Side-chain recognition in a minibinder for human SEC14-like protein 5

The target is the PRELI/MSF1 domain of human SEC14-like protein 5: VQRYQSPVRVYKYPFELVMAAYEKRFPTCPQIPVFLGSEVLRESRSPDGAVHVVERSCRLRVDAPRLLRKIAGVEHVVFVQTNILNWKERTLLIEAHNETFANRVVVNEHCSYTVHPENEDWTCFEQSASLDIRSFFGFENALEKIAMKQYTANVKRGKEVIEHYLNELISQGT

The starting design is a 66-residue minibinder: NKKYRTIQRVLKTFSENFDNNEERDELVEEVEEEDDVDDDDKRKIFLVIFVLYLARAVSLYSMLLQ

Modelled complex:
């Protein structure tokens, strides 16, 4: 099993604006072409309205040759993402895991958005993940390491998406 | 054996060429055309290759969380 923990990333914007930008990627996000779309599976709110929980299925295109998709029996990957947004505490907690191919590949991701401890107008982001590859003929550890290297590289690019929507919101006079 | 050596070559290619779809697709073609690897071993090699493509999709999904 390979594990990843990000350093803290700081967005110099208030939590509420960051959450507005975060929501722009659903149900679809052109900035992530492999993201085919999402559906809300469950949604609930606490009685006082402060806590909003949303569970979504998110579908991803796998750009493998057709031969390989047929051999694996996989055309798309589905992740289930749960967002726990607390407006009173000003936190967003995110859990995600794959449903597709889970007998062989198990991915678990956790993220948090919180208010910066020294500046209430700034938002902190952290991300962690685990990757467990099973039953791959003795190559499980090698595959996990290669996948984690690519995962780590793309995580560093992830701020581009939310910054795109932040800039969009700011240009609209918000 | 040849299966093991082929898988090691696949892992090296993907480790070095994360963003080059043409080189990855060429590798799949080369594996398909191997005459001296039986079909069961080819299936295993293809599953290994598929996981590397799956891992790319997973890594791009991580951008959705940010």
């Amino acid at each position: 099993v390979q594990r990843y923990q990000s350093p803290v990333r700081v967005y110099k914007y208030p939590f509420e604006l960051v959450m507005a930008a975060y929501e722009k990627r659903f149900p679809t996000c052109p900035q992530i072409p492999v993201f085919l779309g999402s559906e809300v599976l469950r949604e609930s709110r606490s009685p006082d309205g402060a806590v909003h929980v949303v569970e979504r299925s998110c579908r991803l295109r796998v750009d493998a040759p057709r031969l390989l998709r047929k051999i694996a029996g996989v055309e798309h990957v589905v992740f289930v993402q749960t967002n726990i947004l607390n407006w009173k505490e000003r936190t967003l907690l995110i859990e995600a895991h794959n449903e597709t191919f889970a007998n062989r590949v198990v991915v678990n991701e956790h993220c948090s958005y919180t208010v910066h401890p020294e500046n209430e107008d700034w938002t902190c982001f952290e991300q962690s993940a685990s990757l467990d590859i099973r039953s791959f003929f003795g190559f499980e550890n090698a595959l996990e390491k290669i996948a984690m290297k690519q995962y780590t590289a793309n995580v560093k690019r992830g701020k581009e998406v939310i910054e795109h929507y932040l800039n969009e919101l700011i240009s609209q006079g918000t | 054996n040849k299966k093991y050596r082929t898988i090691q070559r696949v892992l090296k290619t993907f480790s070095e060429n994360f963003d080059n779809n043409e080189e990855r697709d060429e590798l799949v073609e080369e594996v398909e055309e191997e005459d001296d690897v039986d079909d069961d071993d080819k299936r295993k090699i293809f599953l290994v290759i598929f996981v590397l493509y799956l891992a790319r999709a997973v890594s791009l999904y991580s951008m959705l969380l940010q």

The site combines hydrophobic faces of the target's helices, strands and loops with scattered polar groups. The binder's third helix supplies most of the interface, running from target Leu68 and Phe137 toward target Arg25 and Glu109, while its first helix lies against target Phe139 and Ile146. All structures and outcomes here are predictions, and real binding may differ.

Each candidate is made from the incumbent, the best design so far, and compared with it. Mutations are always in the binder and carry forward only when the candidate ranks higher.

1. With methionine in place of Ile7, the candidate ranks level with the starting design. Either side chain rests on target Phe139, suggesting that this contact accepts a flexible hydrophobic group as readily as a branched one.

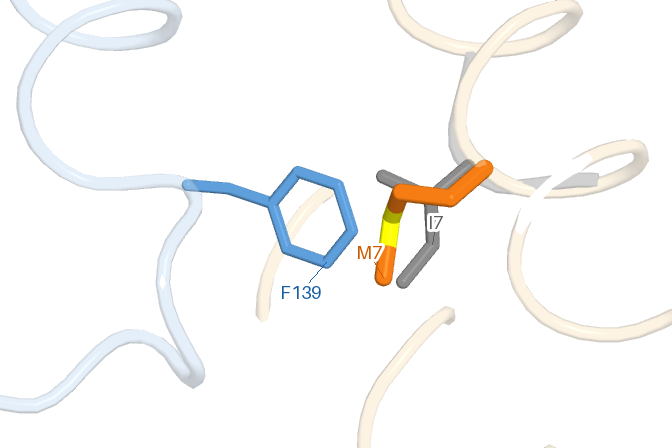
Methionine in place of Ile7 beside target Phe139, with the old side chain gray, the new one orange and the target blue. Only one of the repeated predictions is pictured each time, with dashes for its possible hydrogen bonds; the description keeps to bonds found in a majority of the models.

2. Leucine in place of Tyr4, glutamine in place of Val51 and asparagine in place of Ser59 together rank lower. Leu4 still meets target Phe139. Gln51 exchanges packing against target Phe136 for hydrogen bonds to target Arg104, Arg134 and Ser135, while Asn59 bonds to the target's backbone instead of its Asn154. The new bonds may not repay the cost of stripping water from two amides, though no mutation is isolated.

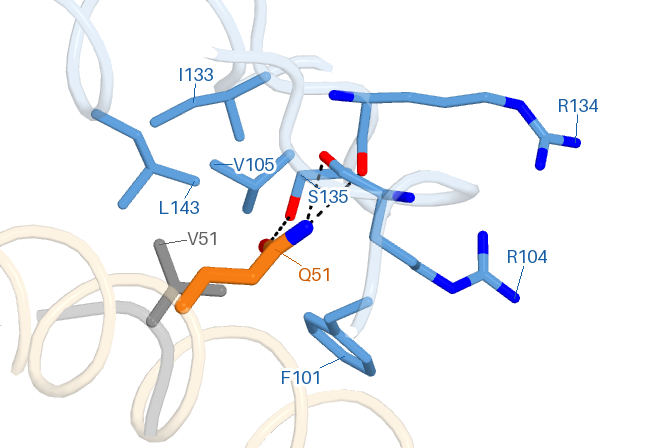
Glutamine in place of Val51, with target Arg104, Arg134 and Ser135.

3. A candidate with aspartate in place of Phe50 and isoleucine in place of Tyr53 ranks far lower. Phe50 nestles among target Val62, Leu68, Ala72, Val74 and Phe101, of which aspartate reaches only the last. Ile53 loses target Asp63 and Leu68. Removing two rings and putting a charge in nonpolar surroundings probably explains the fall.

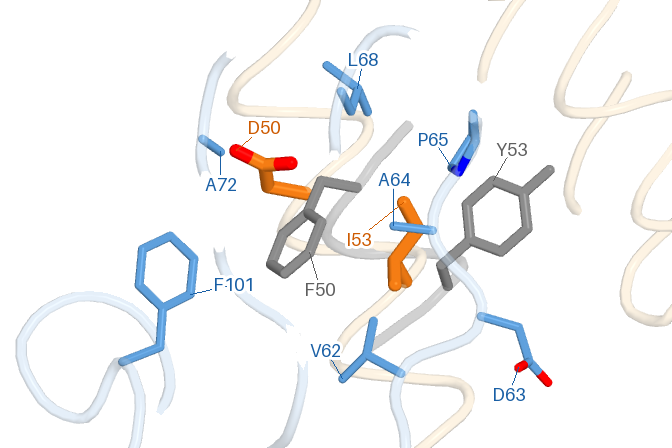
Aspartate in place of Phe50 and isoleucine in place of Tyr53, with target Val62, Leu68 and Phe101.

4. Valine in place of Ile49 and methionine in place of Gln66 leave the rank about the same. Val49 retains target Leu68. Met66 gives up side-chain hydrogen bonds to target Arg9 and Gln127, but its backbone still bonds to target Arg25 and Tyr113, which may suffice to hold the terminus.

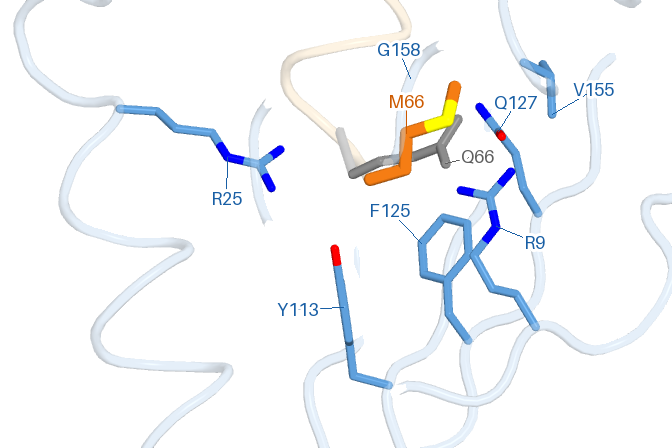
Methionine in place of Gln66, with target Arg9, Arg25 and Gln127.

5. Leucine in place of Ile7 with tyrosine in place of Leu54 ranks alongside the incumbent. Leu7 stays on target Phe139, and Tyr54 adds packing against target Val74 and hydrogen bonds to target Thr100. The contacts do not explain why these additions bring no gain.

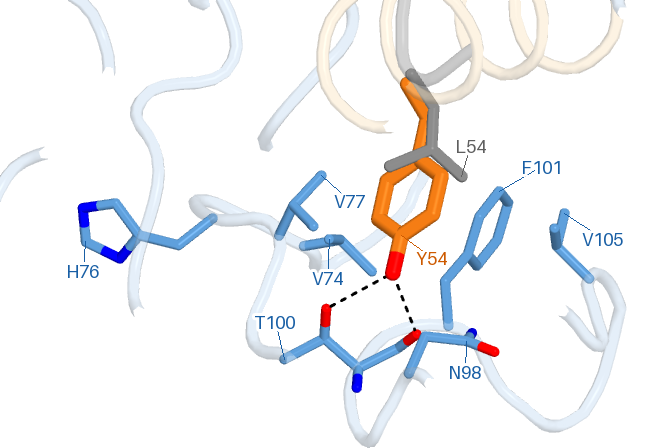
Tyrosine in place of Leu54, with target Val74, Thr100 and Phe101.

6. With glycine in place of Phe46, alanine in place of Ser59 and asparagine in place of Gln66, the rank holds steady. Gly46 all but leaves the patch formed by target Leu67, Leu68 and Ile71. Ala59 loses the hydrogen bond to target Asn154, and Asn66 forms one with target Tyr11. Both the ring and the hydroxyl appear dispensable in this combination.

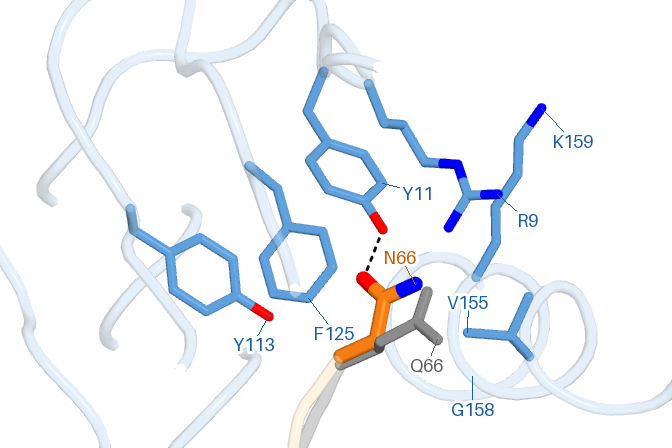
Asparagine in place of Gln66, with target Arg9, Tyr11 and Tyr113.

7. Combining leucine in place of Val48, methionine in place of Phe50 and leucine in place of Ser59 lowers the rank. Leu48 shifts from target Phe137 to Phe136, Met50 loses target Val62 and Phe101, and Leu59 has no hydroxyl to offer target Asn154. Poorer filling of the pocket around position 50 is one plausible cause.

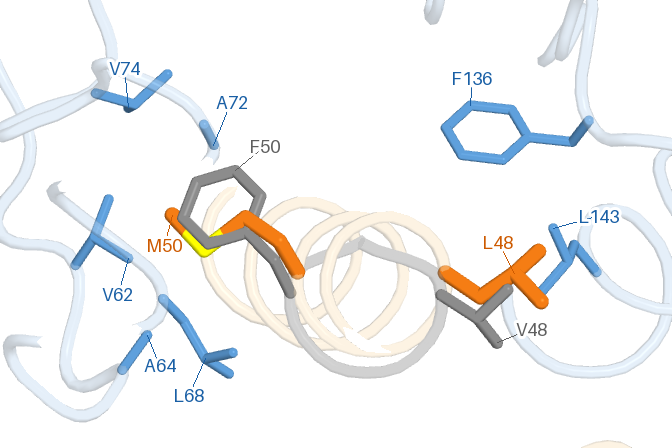
Methionine in place of Phe50 and leucine in place of Val48, with target Val62, Leu68 and Phe136.

8. Leucine in place of Phe46 and alanine in place of Ser62 make no appreciable difference to the rank. Leu46 keeps target Leu68 and Ile71, and Ala62 keeps target Tyr151, so the smaller side chains seem to preserve enough packing.

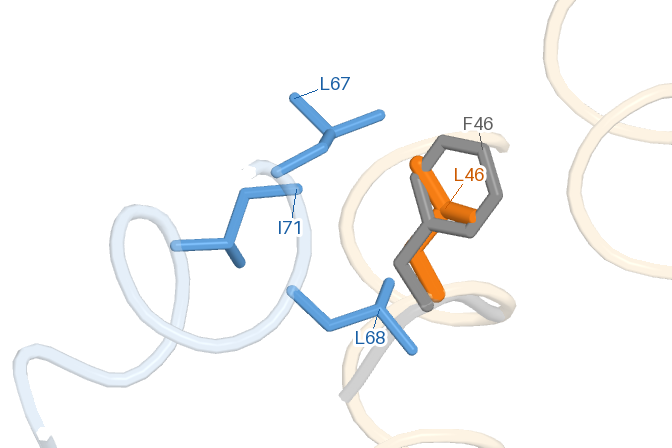
Leucine in place of Phe46, with target Leu67, Leu68 and Ile71.

9. Tyrosine in place of Leu54, on its own, ranks higher and becomes the incumbent. The ring retains leucine's contacts with target Val77, Phe101 and Val105 and reaches target Val74, while the hydroxyl bonds to target Asn98 and Thr100. Tyrosine seems to suit a hydrophobic pocket with a polar rim. Candidate 5 differs only by Leu7, which apparently masks the gain.

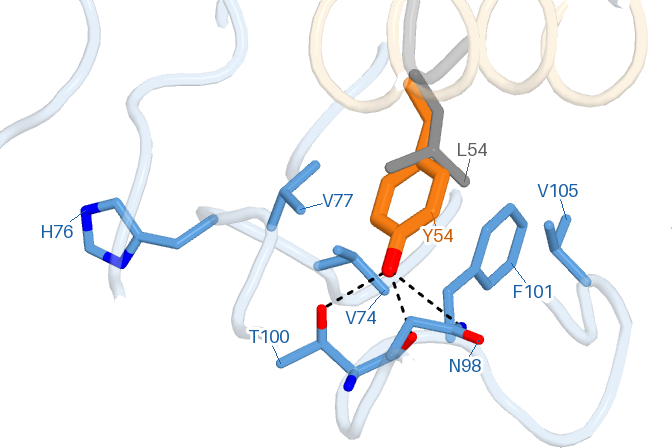
Tyrosine in place of Leu54, with target Val77, Asn98 and Thr100.

10. Glycine in place of Phe46, phenylalanine in place of Tyr53 and alanine in place of Ser62 rank level with the new incumbent. Gly46 again sheds most of its packing, Phe53 stays against target Asp63, Ala64 and Pro65, and Ala62 drops a hydrogen bond to target Glu109. Neither hydroxyl looks essential.

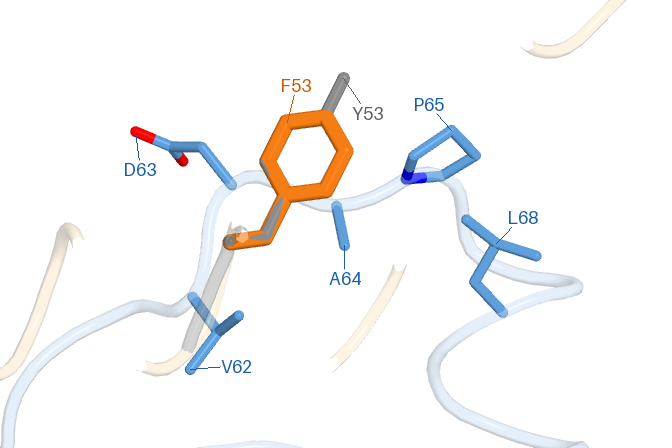
Phenylalanine in place of Tyr53, with target Asp63, Ala64 and Pro65.

11. With tryptophan in place of Tyr4, the rank is essentially unchanged. The larger ring spans target Phe137 as well as Phe139, but binder Ser62 loses its hydrogen bonds to target Glu109 and Gln127, perhaps offsetting any benefit.

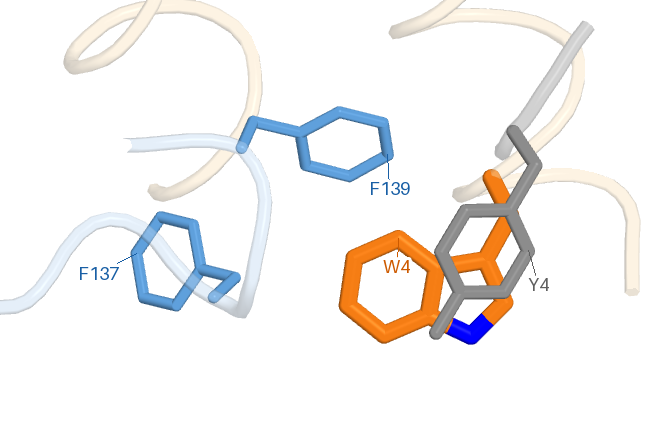
Tryptophan in place of Tyr4, with target Phe137 and Phe139.

12. Aspartate in place of Leu64 ranks lower. The backbone hydrogen bond to target Arg25 survives, but packing against target Arg25, Cys29 and Phe35 disappears. A short, charged side chain is probably a poor match for this largely hydrophobic recess, despite the nearby arginine.

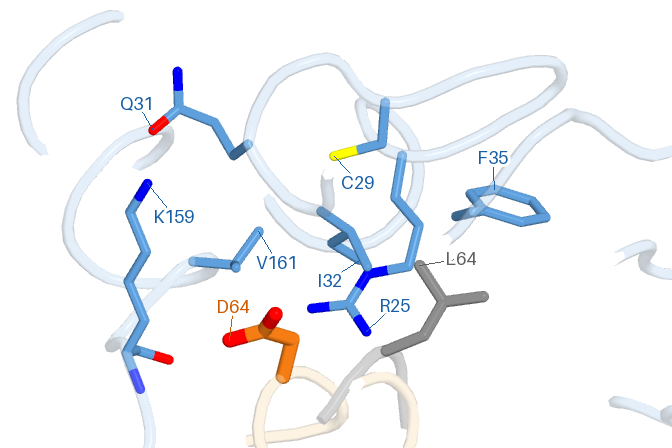
Aspartate in place of Leu64, with target Arg25, Cys29 and Phe35.

13. The candidate with isoleucine in place of Val48 and alanine in place of Ser62 ranks slightly higher, and both mutations carry forward. Ile48 keeps target Phe137 and trades target Phe136 for Phe139 and Leu143. Ala62 loses the bond to target Glu109 but keeps its backbone bond to target Gln127. Since Ala62 also appears in two level candidates, fuller packing by isoleucine is a plausible but unproven explanation.

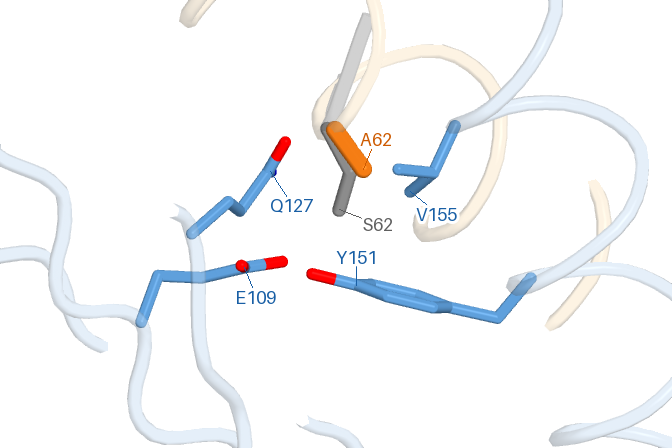
Alanine in place of Ser62, with target Glu109, Gln127 and Tyr151.

14. With isoleucine in place of Leu52 and phenylalanine in place of Leu64, the candidate ranks lower. Ile52 loses target Ile146, whereas Phe64 keeps leucine's partners and adds target Phe26. Either the lost packing or crowding by the ring could be responsible.

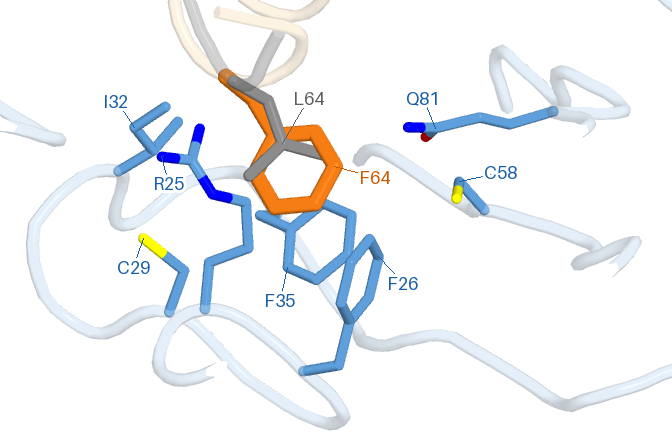
Phenylalanine in place of Leu64, with target Phe26, Ile32 and Phe35.

15. Alanine in place of Ser59, arginine in place of Tyr61 and tyrosine in place of Leu64 leave the rank much as it is. Ala59 loses target Asn154, and Tyr64 gains target Phe26. Arg61 gives up target Cys58 and Ala96 but keeps a hydrogen bond to target Gln81 and forms a salt bridge with target Glu109, which may compensate. A ring at position 64 is thus tolerated in this setting.

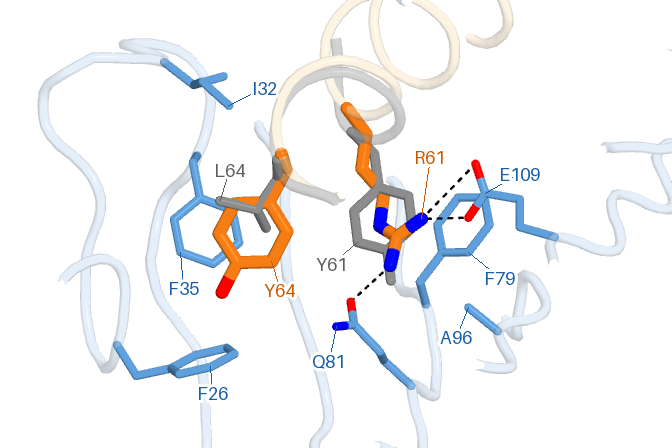
Tyrosine in place of Leu64 and arginine in place of Tyr61, with target Phe26, Gln81 and Glu109.

16. Leucine in place of Arg24, phenylalanine in place of Tyr53 and tyrosine in place of Leu60 together rank higher, giving a new incumbent. Position 24 makes no lasting contact with the target before or after, and Phe53 keeps tyrosine's partners. Tyr60 extends from target Val34 to Ile32 as well. That wider coverage may help, but the three effects cannot be separated.

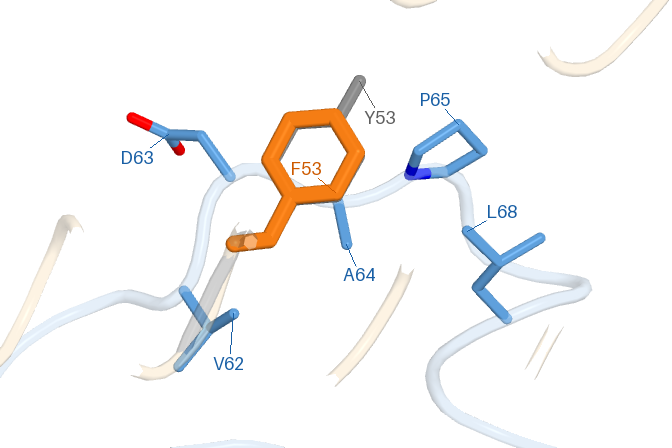
Phenylalanine in place of Tyr53, with target Asp63, Pro65 and Leu68.

17. Valine in place of Ile7 ranks on a par with the incumbent. It still reaches target Phe139, so a small hydrophobic side chain appears sufficient.

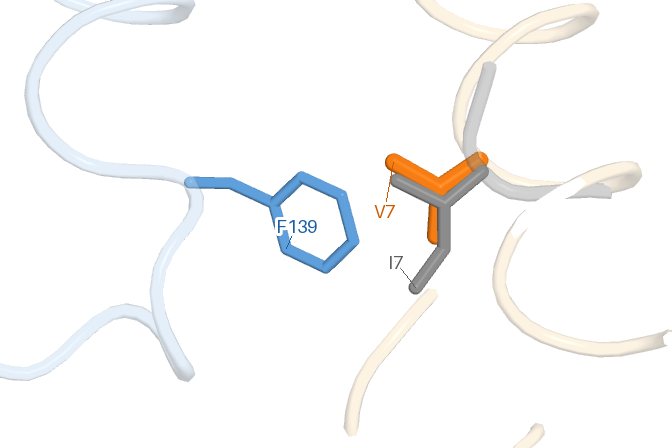
Valine in place of Ile7, with target Phe139.

18. Tryptophan in place of Ile7 ranks lower. It too meets target Phe139, but binder Tyr4 loses its own contact with that ring. The bulky indole may displace its neighbor in a way that methionine and valine do not.

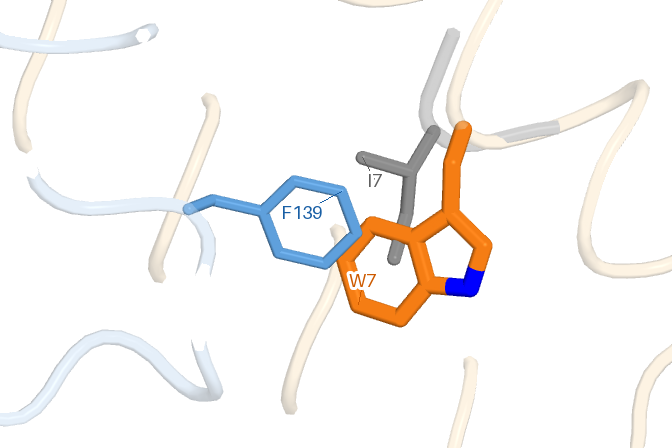
Tryptophan in place of Ile7, with target Phe139.

19. With asparagine in place of Tyr54 and methionine in place of Leu65, the candidate ranks lower. Asn54 only grazes the pocket that tyrosine fills and loses the hydrogen bonds to target Thr100. Met65 keeps target Glu109 and Cys111 and adds target Ile94 and Ala96. The vacated pocket is the likelier cause, in keeping with candidate 9.

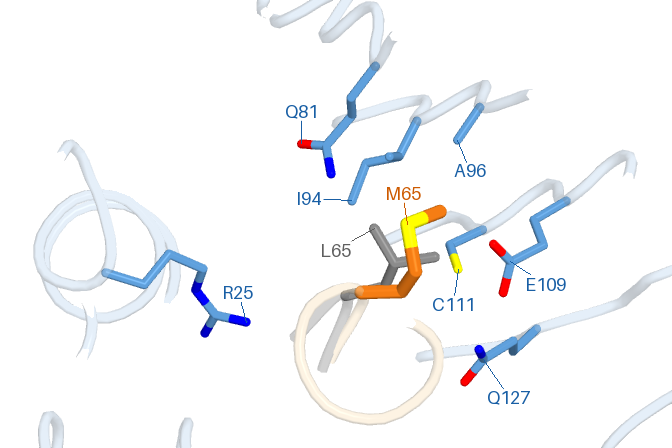
Methionine in place of Leu65, with target Ile94, Ala96 and Cys111.

The best design is candidate 16, which ranks far higher than the start. It carries leucine in place of Arg24, isoleucine in place of Val48, phenylalanine in place of Tyr53, tyrosine in place of both Leu54 and Leu60, and alanine in place of Ser62.

Its sequence is: NKKYRTIQRVLKTFSENFDNNEELDELVEEVEEEDDVDDDDKRKIFLIIFVLFYARAVSYYAMLLQ

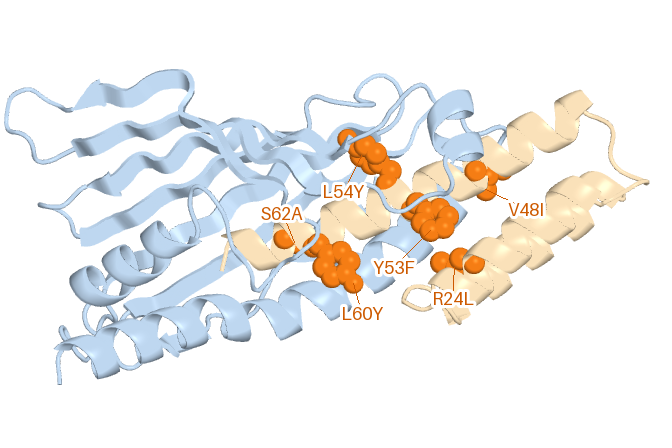
The final complex, with the target pale blue, the binder pale orange and the side chains that differ from the start as orange spheres.

The predictions favor a largely hydrophobic third helix with a few well-placed polar groups. Binder Phe50 fills the pocket around target Leu68, with another ring beside it at position 53. The clearest preference is for tyrosine at 54, pairing packing with hydrogen bonds to target Thr100. Valine at 51 and leucine at 52 and 64 suit their nonpolar surroundings, while isoleucine at 48 and tyrosine at 60 are favored as parts of combinations. Binder positions 46, 62 and 66 allow more variety.

The predictions disfavor aspartate at binder position 64 and tryptophan at 7. On the less certain evidence of combined mutations, they also argue against removing the rings at 50, 53 or 54, placing an amide at 51, or enlarging the small residue at 59.